# Redesigning a minibinder against a tRNA deaminase

The target was tRNA(adenine(34)) deaminase from Dependentiae bacterium.

Target sequence: MGAQKSDNFFMQQALKEAEKAALKNEVPVGAVVVNESGDILGRSYNQTIKKNSPLGHAEIVAISKAAHALNDWRLDGCTLYVTLEPCALCMQLIIMSRITRVVYGAVSPLFGYSRDKHCIFDLSRMPLVVEKGIEAEAAQTLLKQFFTKKRSQVHGTKKITKSRARKDQKKIVGA

Starting binder: MSDEELEEDVRLMIEAARQFGIDPAGFDSPELLERLAEFMEMLGYSPDDIERAKRIARRLAREYKEELRQ

Modelled complex:
Amino acid sequence: MGAQKSDNFFMQQALKEAEKAALKNEVPVGAVVVNESGDILGRSYNQTIKKNSPLGHAEIVAISKAAHALNDWRLDGCTLYVTLEPCALCMQLIIMSRITRVVYGAVSPLFGYSRDKHCIFDLSRMPLVVEKGIEAEAAQTLLKQFFTKKRSQVHGTKKITKSRARKDQKKIVGA
Amino acid sequence: MSDEELEEDVRLMIEAARQFGIDPAGFDSPELLERLAEFMEMLGYSPDDIERAKRIARRLAREYKEELRQ
Repeated sequence: MGAQKSDNFFMQQALKEAEKAALKNEVPVGAVVVNESGDILGRSYNQTIKKNSPLGHAEIVAISKAAHALNDWRLDGCTLYVTLEPCALCMQLIIMSRITRVVYGAVSPLFGYSRDKHCIFDLSRMPLVVEKGIEAEAAQTLLKQFFTKKRSQVHGTKKITKSRARKDQKKIVGA
Repeated sequence: MSDEELEEDVRLMIEAARQFGIDPAGFDSPELLERLAEFMEMLGYSPDDIERAKRIARRLAREYKEELRQ
């Protein structure tokens, strides 16, 4: 890896953020906003549950931080790197913030904007470049680990919970 | 994979979808079931598990609708 910062480099930074979300039992999505000079203006991870807020998506928090760093809501010339294809809401926010380029890792058939038939935006009419697939396998691996690791974690908790349950409240179905 | 384990995974995926604004009651529609299936394929689930997962998701959507009516 040379001194030049690449899309892979910045996506790796977003993946480090996604790992933070996973450690906090959040869907592992990470995001960074980078200016034309290669400075990271904002970075964050998904924290919807932790913040108890629909505004806790990685993209939203990272964009908010970048805007504060510039003291300007307009992010012309910036690139957003995000580990998972943005949902329709986040894509609209990206458009409204005037970000000129979005790079994402894993395609998101379930949550992504591209499968949302109710999107009101038309990317062919927007000065927004969208690129996909950067570090996609790493992003997919993290998602796989999250969904299967949480199942494994629940099994371990179930054993402990049963022994410590107030009244052995078997209302927790299973085992 | 057991039905119980698969249901746990499906429930987690539906819960994640809720956090992204997708209505759990919608998982009895062909569109959302196909999106779930594609997501599960990306995560490495077998075709047989995916077909069972679609049936599970359909049932869970029905249960969610009944809870809303209560």

All structures and binding effects described here, however plausible, were computed rather than measured.

## 1. R35→K/L36→F/F39→V

On binder helix 2, R35 hydrogen-bonded to the target backbone at P109, L110 and R115. Binder L36 touched target L110, and F39 lay against target P109, L110, F111 and F147. Applied to the starting design, these swaps strongly disfavored predicted binding.

K35 kept only the hydrogen bond to R115, F36 grazed L110, and V39 reached only P109. Lost hydrogen bonds and nonpolar packing probably both mattered. The starting design remained the parent, a role that passed only to an improved variant.

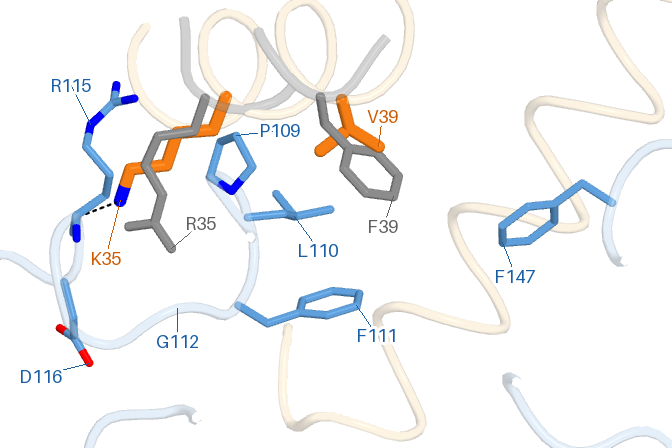
R35→K/F39→V near target P109, L110, R115 and F147, with old side chains gray, new ones orange and target residues blue. These views use one predicted model apiece and draw its polar contacts as dashes; the discussion ignores those that don't recur across predictions.

## 2. R35→W

This round changed only binder R35, the hydrogen-bond donor to the target loop. In simulations of the complex, the variant was predicted to bind less favorably than the parent. Tryptophan rested on target L110 and R115 without those bonds, suggesting that bulk could not replace arginine's polar tip.

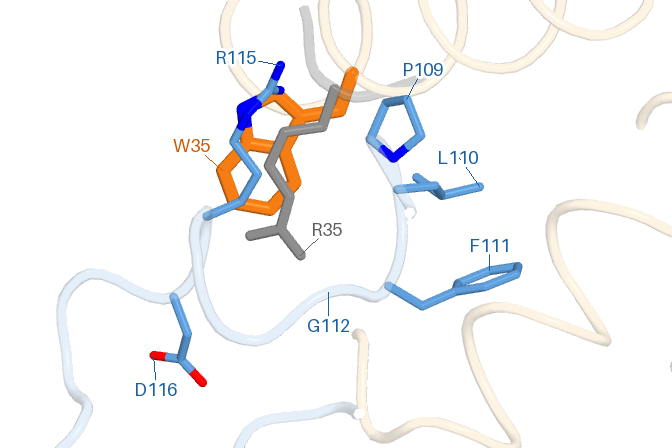
R35→W beside target P109, L110 and R115.

## 3. E5→F/F20→L/L36→E

Binder E5 touched target R151, F20 met target H57, C87 and F111, and L36 met target L110. Next to the parent, the variant was predicted to bind worse.

F5 added target H155, but L20 lost C87 and E36 scarcely reached L110. Poorer packing at either position could have been responsible.

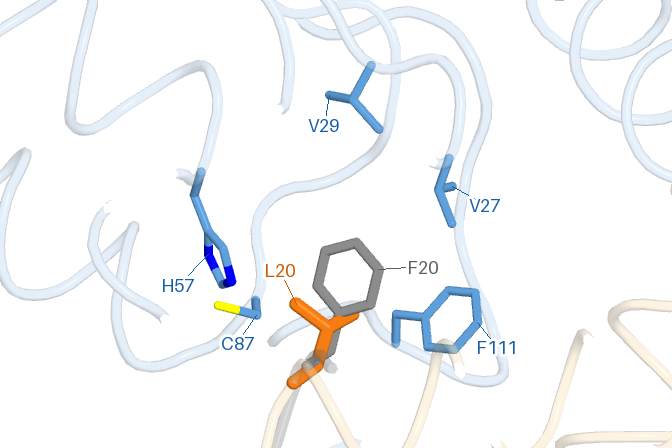
F20→L near target H57, C87 and F111.

## 4. A17→Q/E31→K/E38→Y

Binder A17 sat against target L110 and F111, E31 touched target K117, and E38 formed a salt bridge with target R115. Owing to these swaps, the modelled complex weakened greatly.

Q17 gained a hydrogen bond to the L110 backbone, but K31 nearly lost K117 and Y38 gave up the salt bridge. Removing acids beside a basic patch may have hurt, although no swap was isolated.

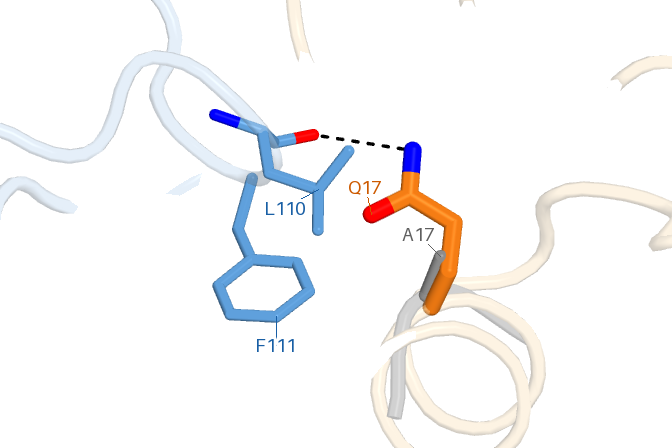
A17→Q beside target L110 and F111.

## 5. F20→I

Binder F20, on helix 1, rested its ring against target H57, C87 and F111. With F20→I, the binder appeared to bind less tightly in the prediction. Like leucine earlier, isoleucine lost C87, so this site probably needed phenylalanine's reach and flat face.

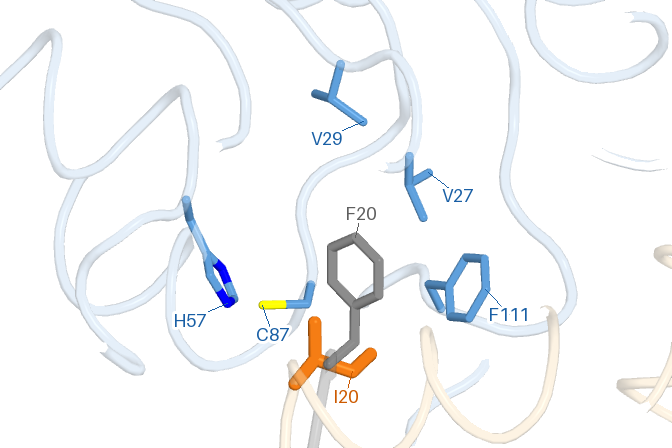
F20→I near target H57, C87 and F111.

## 6. E38→Q

Binder E38 touched target P109 and paired with target R115. The charge-removing swap E38→Q left predicted binding about as it was. Glutamine kept P109 and hydrogen-bonded to R115, apparently compensating for the lost salt bridge.

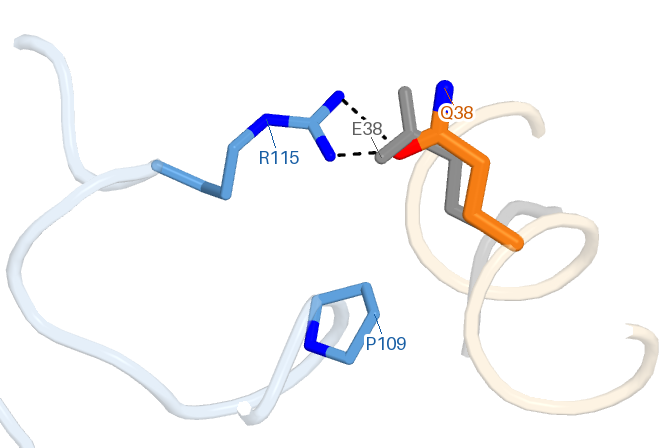
E38→Q beside target P109 and R115.

## 7. E38→D

This swap shortened the same binder acid facing target P109 and R115. Applied to the parent, it favored predicted binding and was carried forward.

Aspartate retained both the packing and the salt bridge, so the contacts did not explain the gain. A shorter, less flexible side chain may have cost less to hold in place.

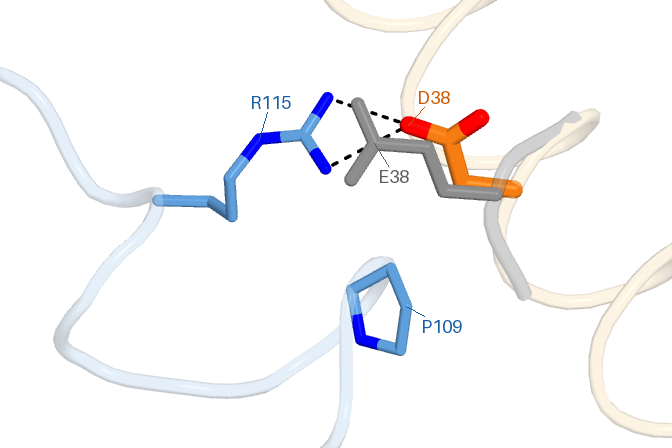
E38→D beside target P109 and R115.

## 8. L12→Q/E31→N/F39→Y

Binder L12 touched target F146 and F147, E31 met target K117, and F39 spanned the target's P109–F111 loop and F147. In complex with the target, the variant was predicted to bind less favorably than the parent.

Q12 traded F146 for target K150, N31 kept K117, and Y39 lost P109. Bringing polar groups onto a nonpolar surface was a plausible cost.

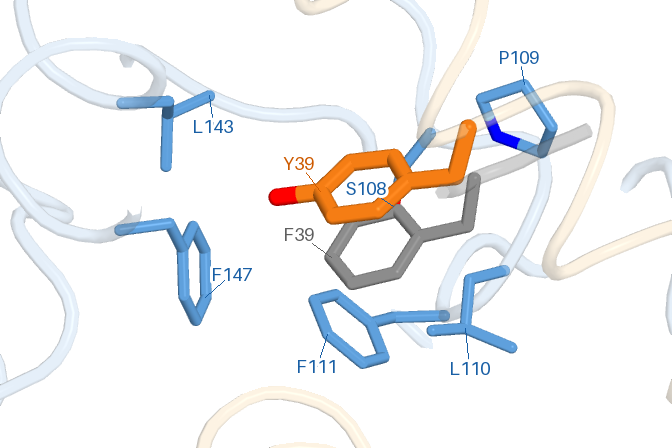
F39→Y among target P109, L110, F111 and F147.

## 9. E31→D

Binder E31, on helix 2, lay against target K117. Next to the parent, the variant was predicted to bind about equally well. Aspartate formed a salt bridge with K117, perhaps worth little in competition with water, and the parent kept E31.

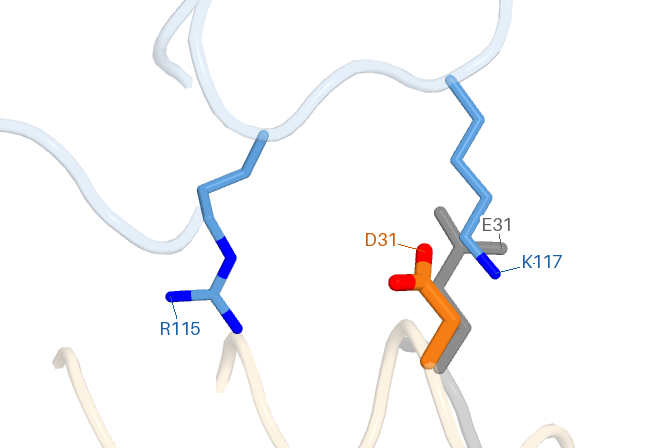
E31→D near target R115 and K117.

## 10. L43→Y

Binder L43 leaned on a target helix at L143, K144 and F147. Owing to L43→Y, the computed complex weakened. Tyrosine gained target Q140 but lost F147, while binder F39 lost target P109. The larger ring probably disturbed the neighboring packing.

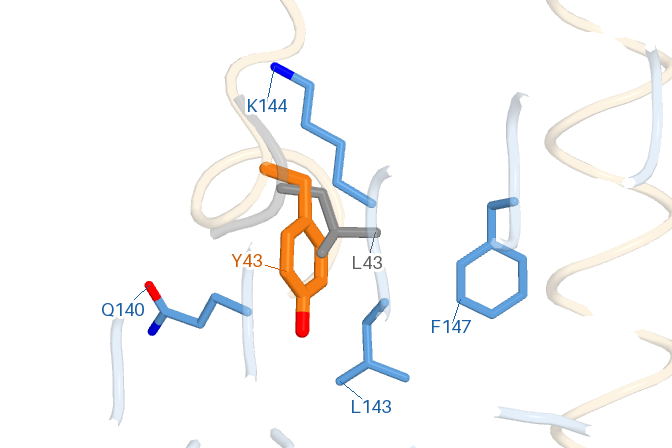
L43→Y against target Q140, L143, K144 and F147.

## 11. E34→Q

Binder E34 only brushed target R115. With E34→Q, the modelled binder appeared to bind about as tightly. Glutamine stayed just as peripheral, and a new salt bridge between binder E31 and target K117 brought no evident benefit.

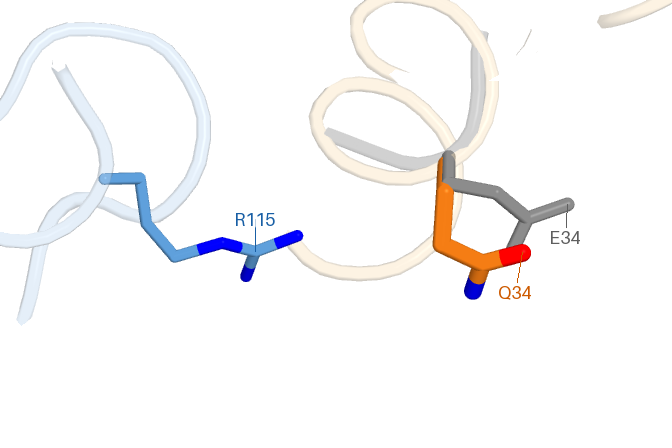
E34→Q near target R115.

## 12. L12→A

Binder L12 contacted target F146 and F147. The trimming swap L12→A left predicted binding essentially unchanged and was not adopted in this round. Alanine still reached F147, and binder Y45 picked up target K144, so leucine's bulk seemed dispensable.

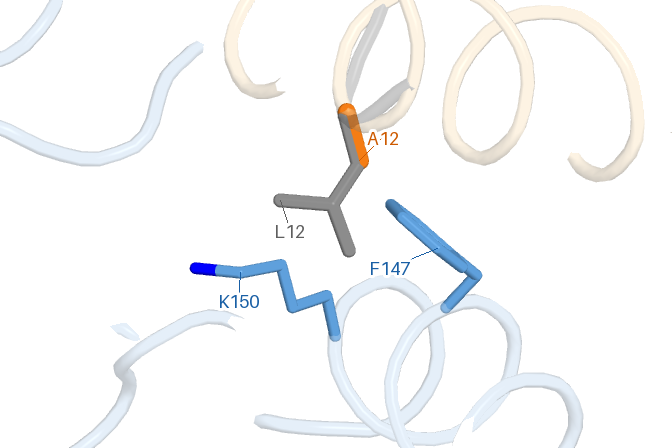
L12→A near target F147 and K150, with the old binder laid onto the new pose.

## 13. D9→E/E34→R/F39→Y

Binder D9 formed a salt bridge with target R151, E34 skirted target R115, and F39 covered the target's nonpolar loop and F147. Applied to the parent, the swaps disfavored predicted binding.

All three positions kept their partners, though binder L12 lost target F146, leaving the cause unclear. Tyrosine's hydroxyl was a suspect shared with round 8, but R34 also put positive charge near R115.

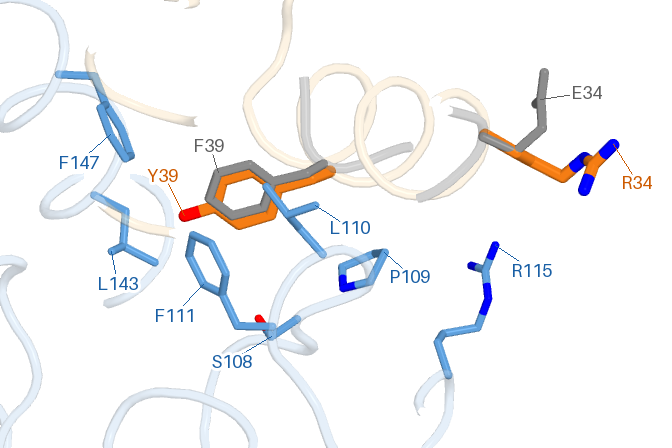
E34→R/F39→Y near target P109, F111, R115 and F147.

## 14. E8→D/D9→V/E31→D

Binder E8 and D9 formed salt bridges with target K150 and R151, respectively, while E31 touched target K117. In simulations, the variant was predicted to bind more favorably than the parent and replaced it.

The pose shifted and both bridges disappeared. D8 grazed target K158, V9 settled on target F147, and D31 paired with K117. Binder L43 and Y45 gained target Q140 and K144, respectively. Since E31→D alone had been neutral, the helix 1 swaps likely contributed, perhaps by exchanging exposed ion pairs for nonpolar packing.

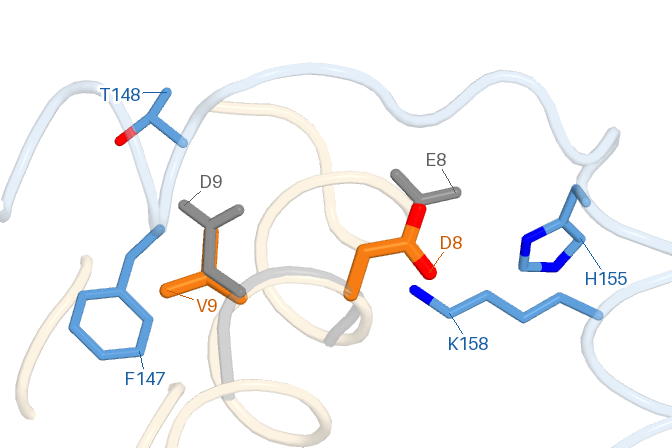
E8→D/D9→V near target F147, T148 and K158, with the old binder laid onto the new pose.

## 15. E34→Q

In the new parent, binder E34 still made only glancing contact with target R115. Next to that parent, the variant was predicted to bind about equally well and was set aside. Glutamine also hardly reached R115, again suggesting that this acid mattered little.

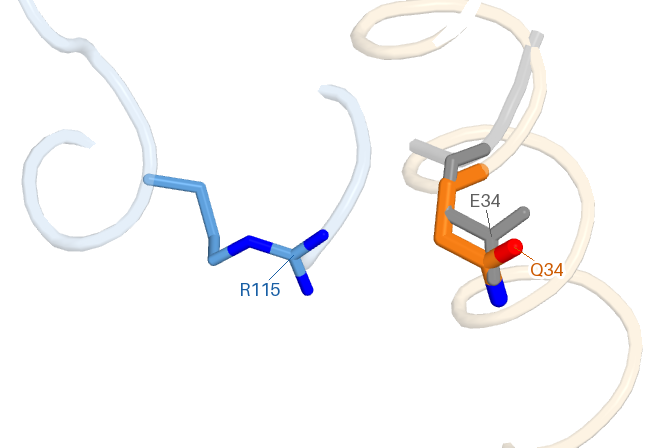
E34→Q beside target R115.

## 16. L12→A/I14→F/Y45→F

Binder L12 touched target F146 and F147, I14 had no lasting target contact, and loop residue Y45 met target K144. With these swaps, the binder appeared to bind more tightly in the prediction, and all three were kept.

A12 retained F147, F14 stayed off the interface, and F45 added target T148, while binder A17 lost target F111. Removing tyrosine's hydroxyl may have seated the ring better, but an effect of F14 within the binder could not be excluded.

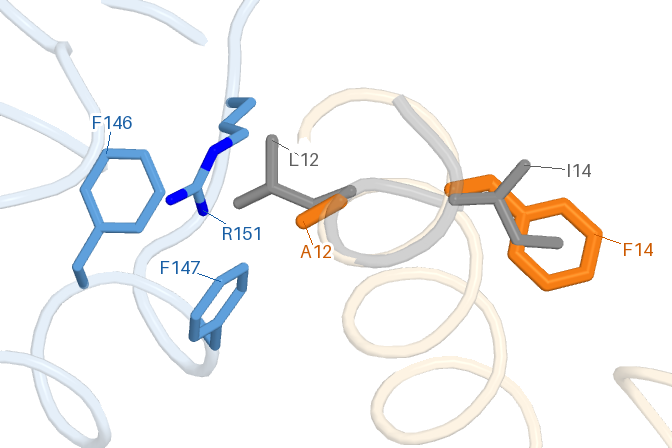
L12→A/I14→F with target F146, F147 and R151.

## What the predictions favored

The best design came from round 16 and was predicted to bind far better than the start. It carried E8→D/D9→V/L12→A/I14→F/E31→D/E38→D/Y45→F.

Final binder: MSDEELEDVVRAMFEAARQFGIDPAGFDSPDLLERLADFMEMLGFSPDDIERAKRIARRLAREYKEELRQ

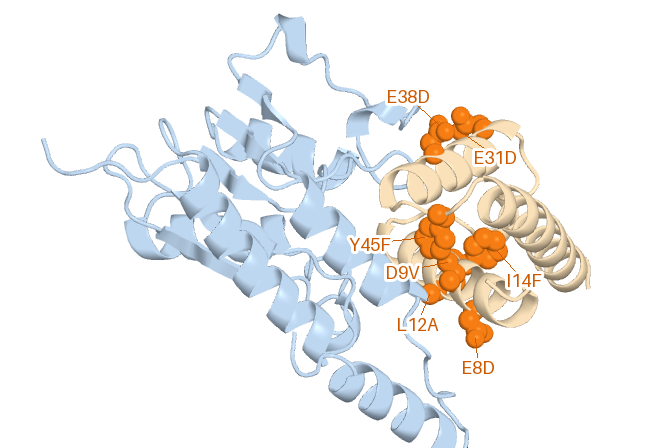
The final complex, with the target pale blue, the binder pale orange and side chains changed from the start as orange spheres.

The predictions favored nonpolar coverage of the target's P109–F111 loop and the helix around F147. Binder V9, A12, M13, A16, F39, L43 and F45 supplied much of it, while F20 reached target H57 and C87. The preferred polar partners were arginine at binder position 35, for the loop backbone, and aspartate at 38, for target R115. Binder positions 31 and 34 tolerated conservative swaps, and alanine sufficed at 12.

Single swaps argued against isoleucine at binder position 20, tryptophan at 35 and tyrosine at 43. Shrinking F39, adding a hydroxyl to it, replacing L36, or placing basic residues at 31 or 34 also looked worth avoiding, though that evidence came only from combined swaps.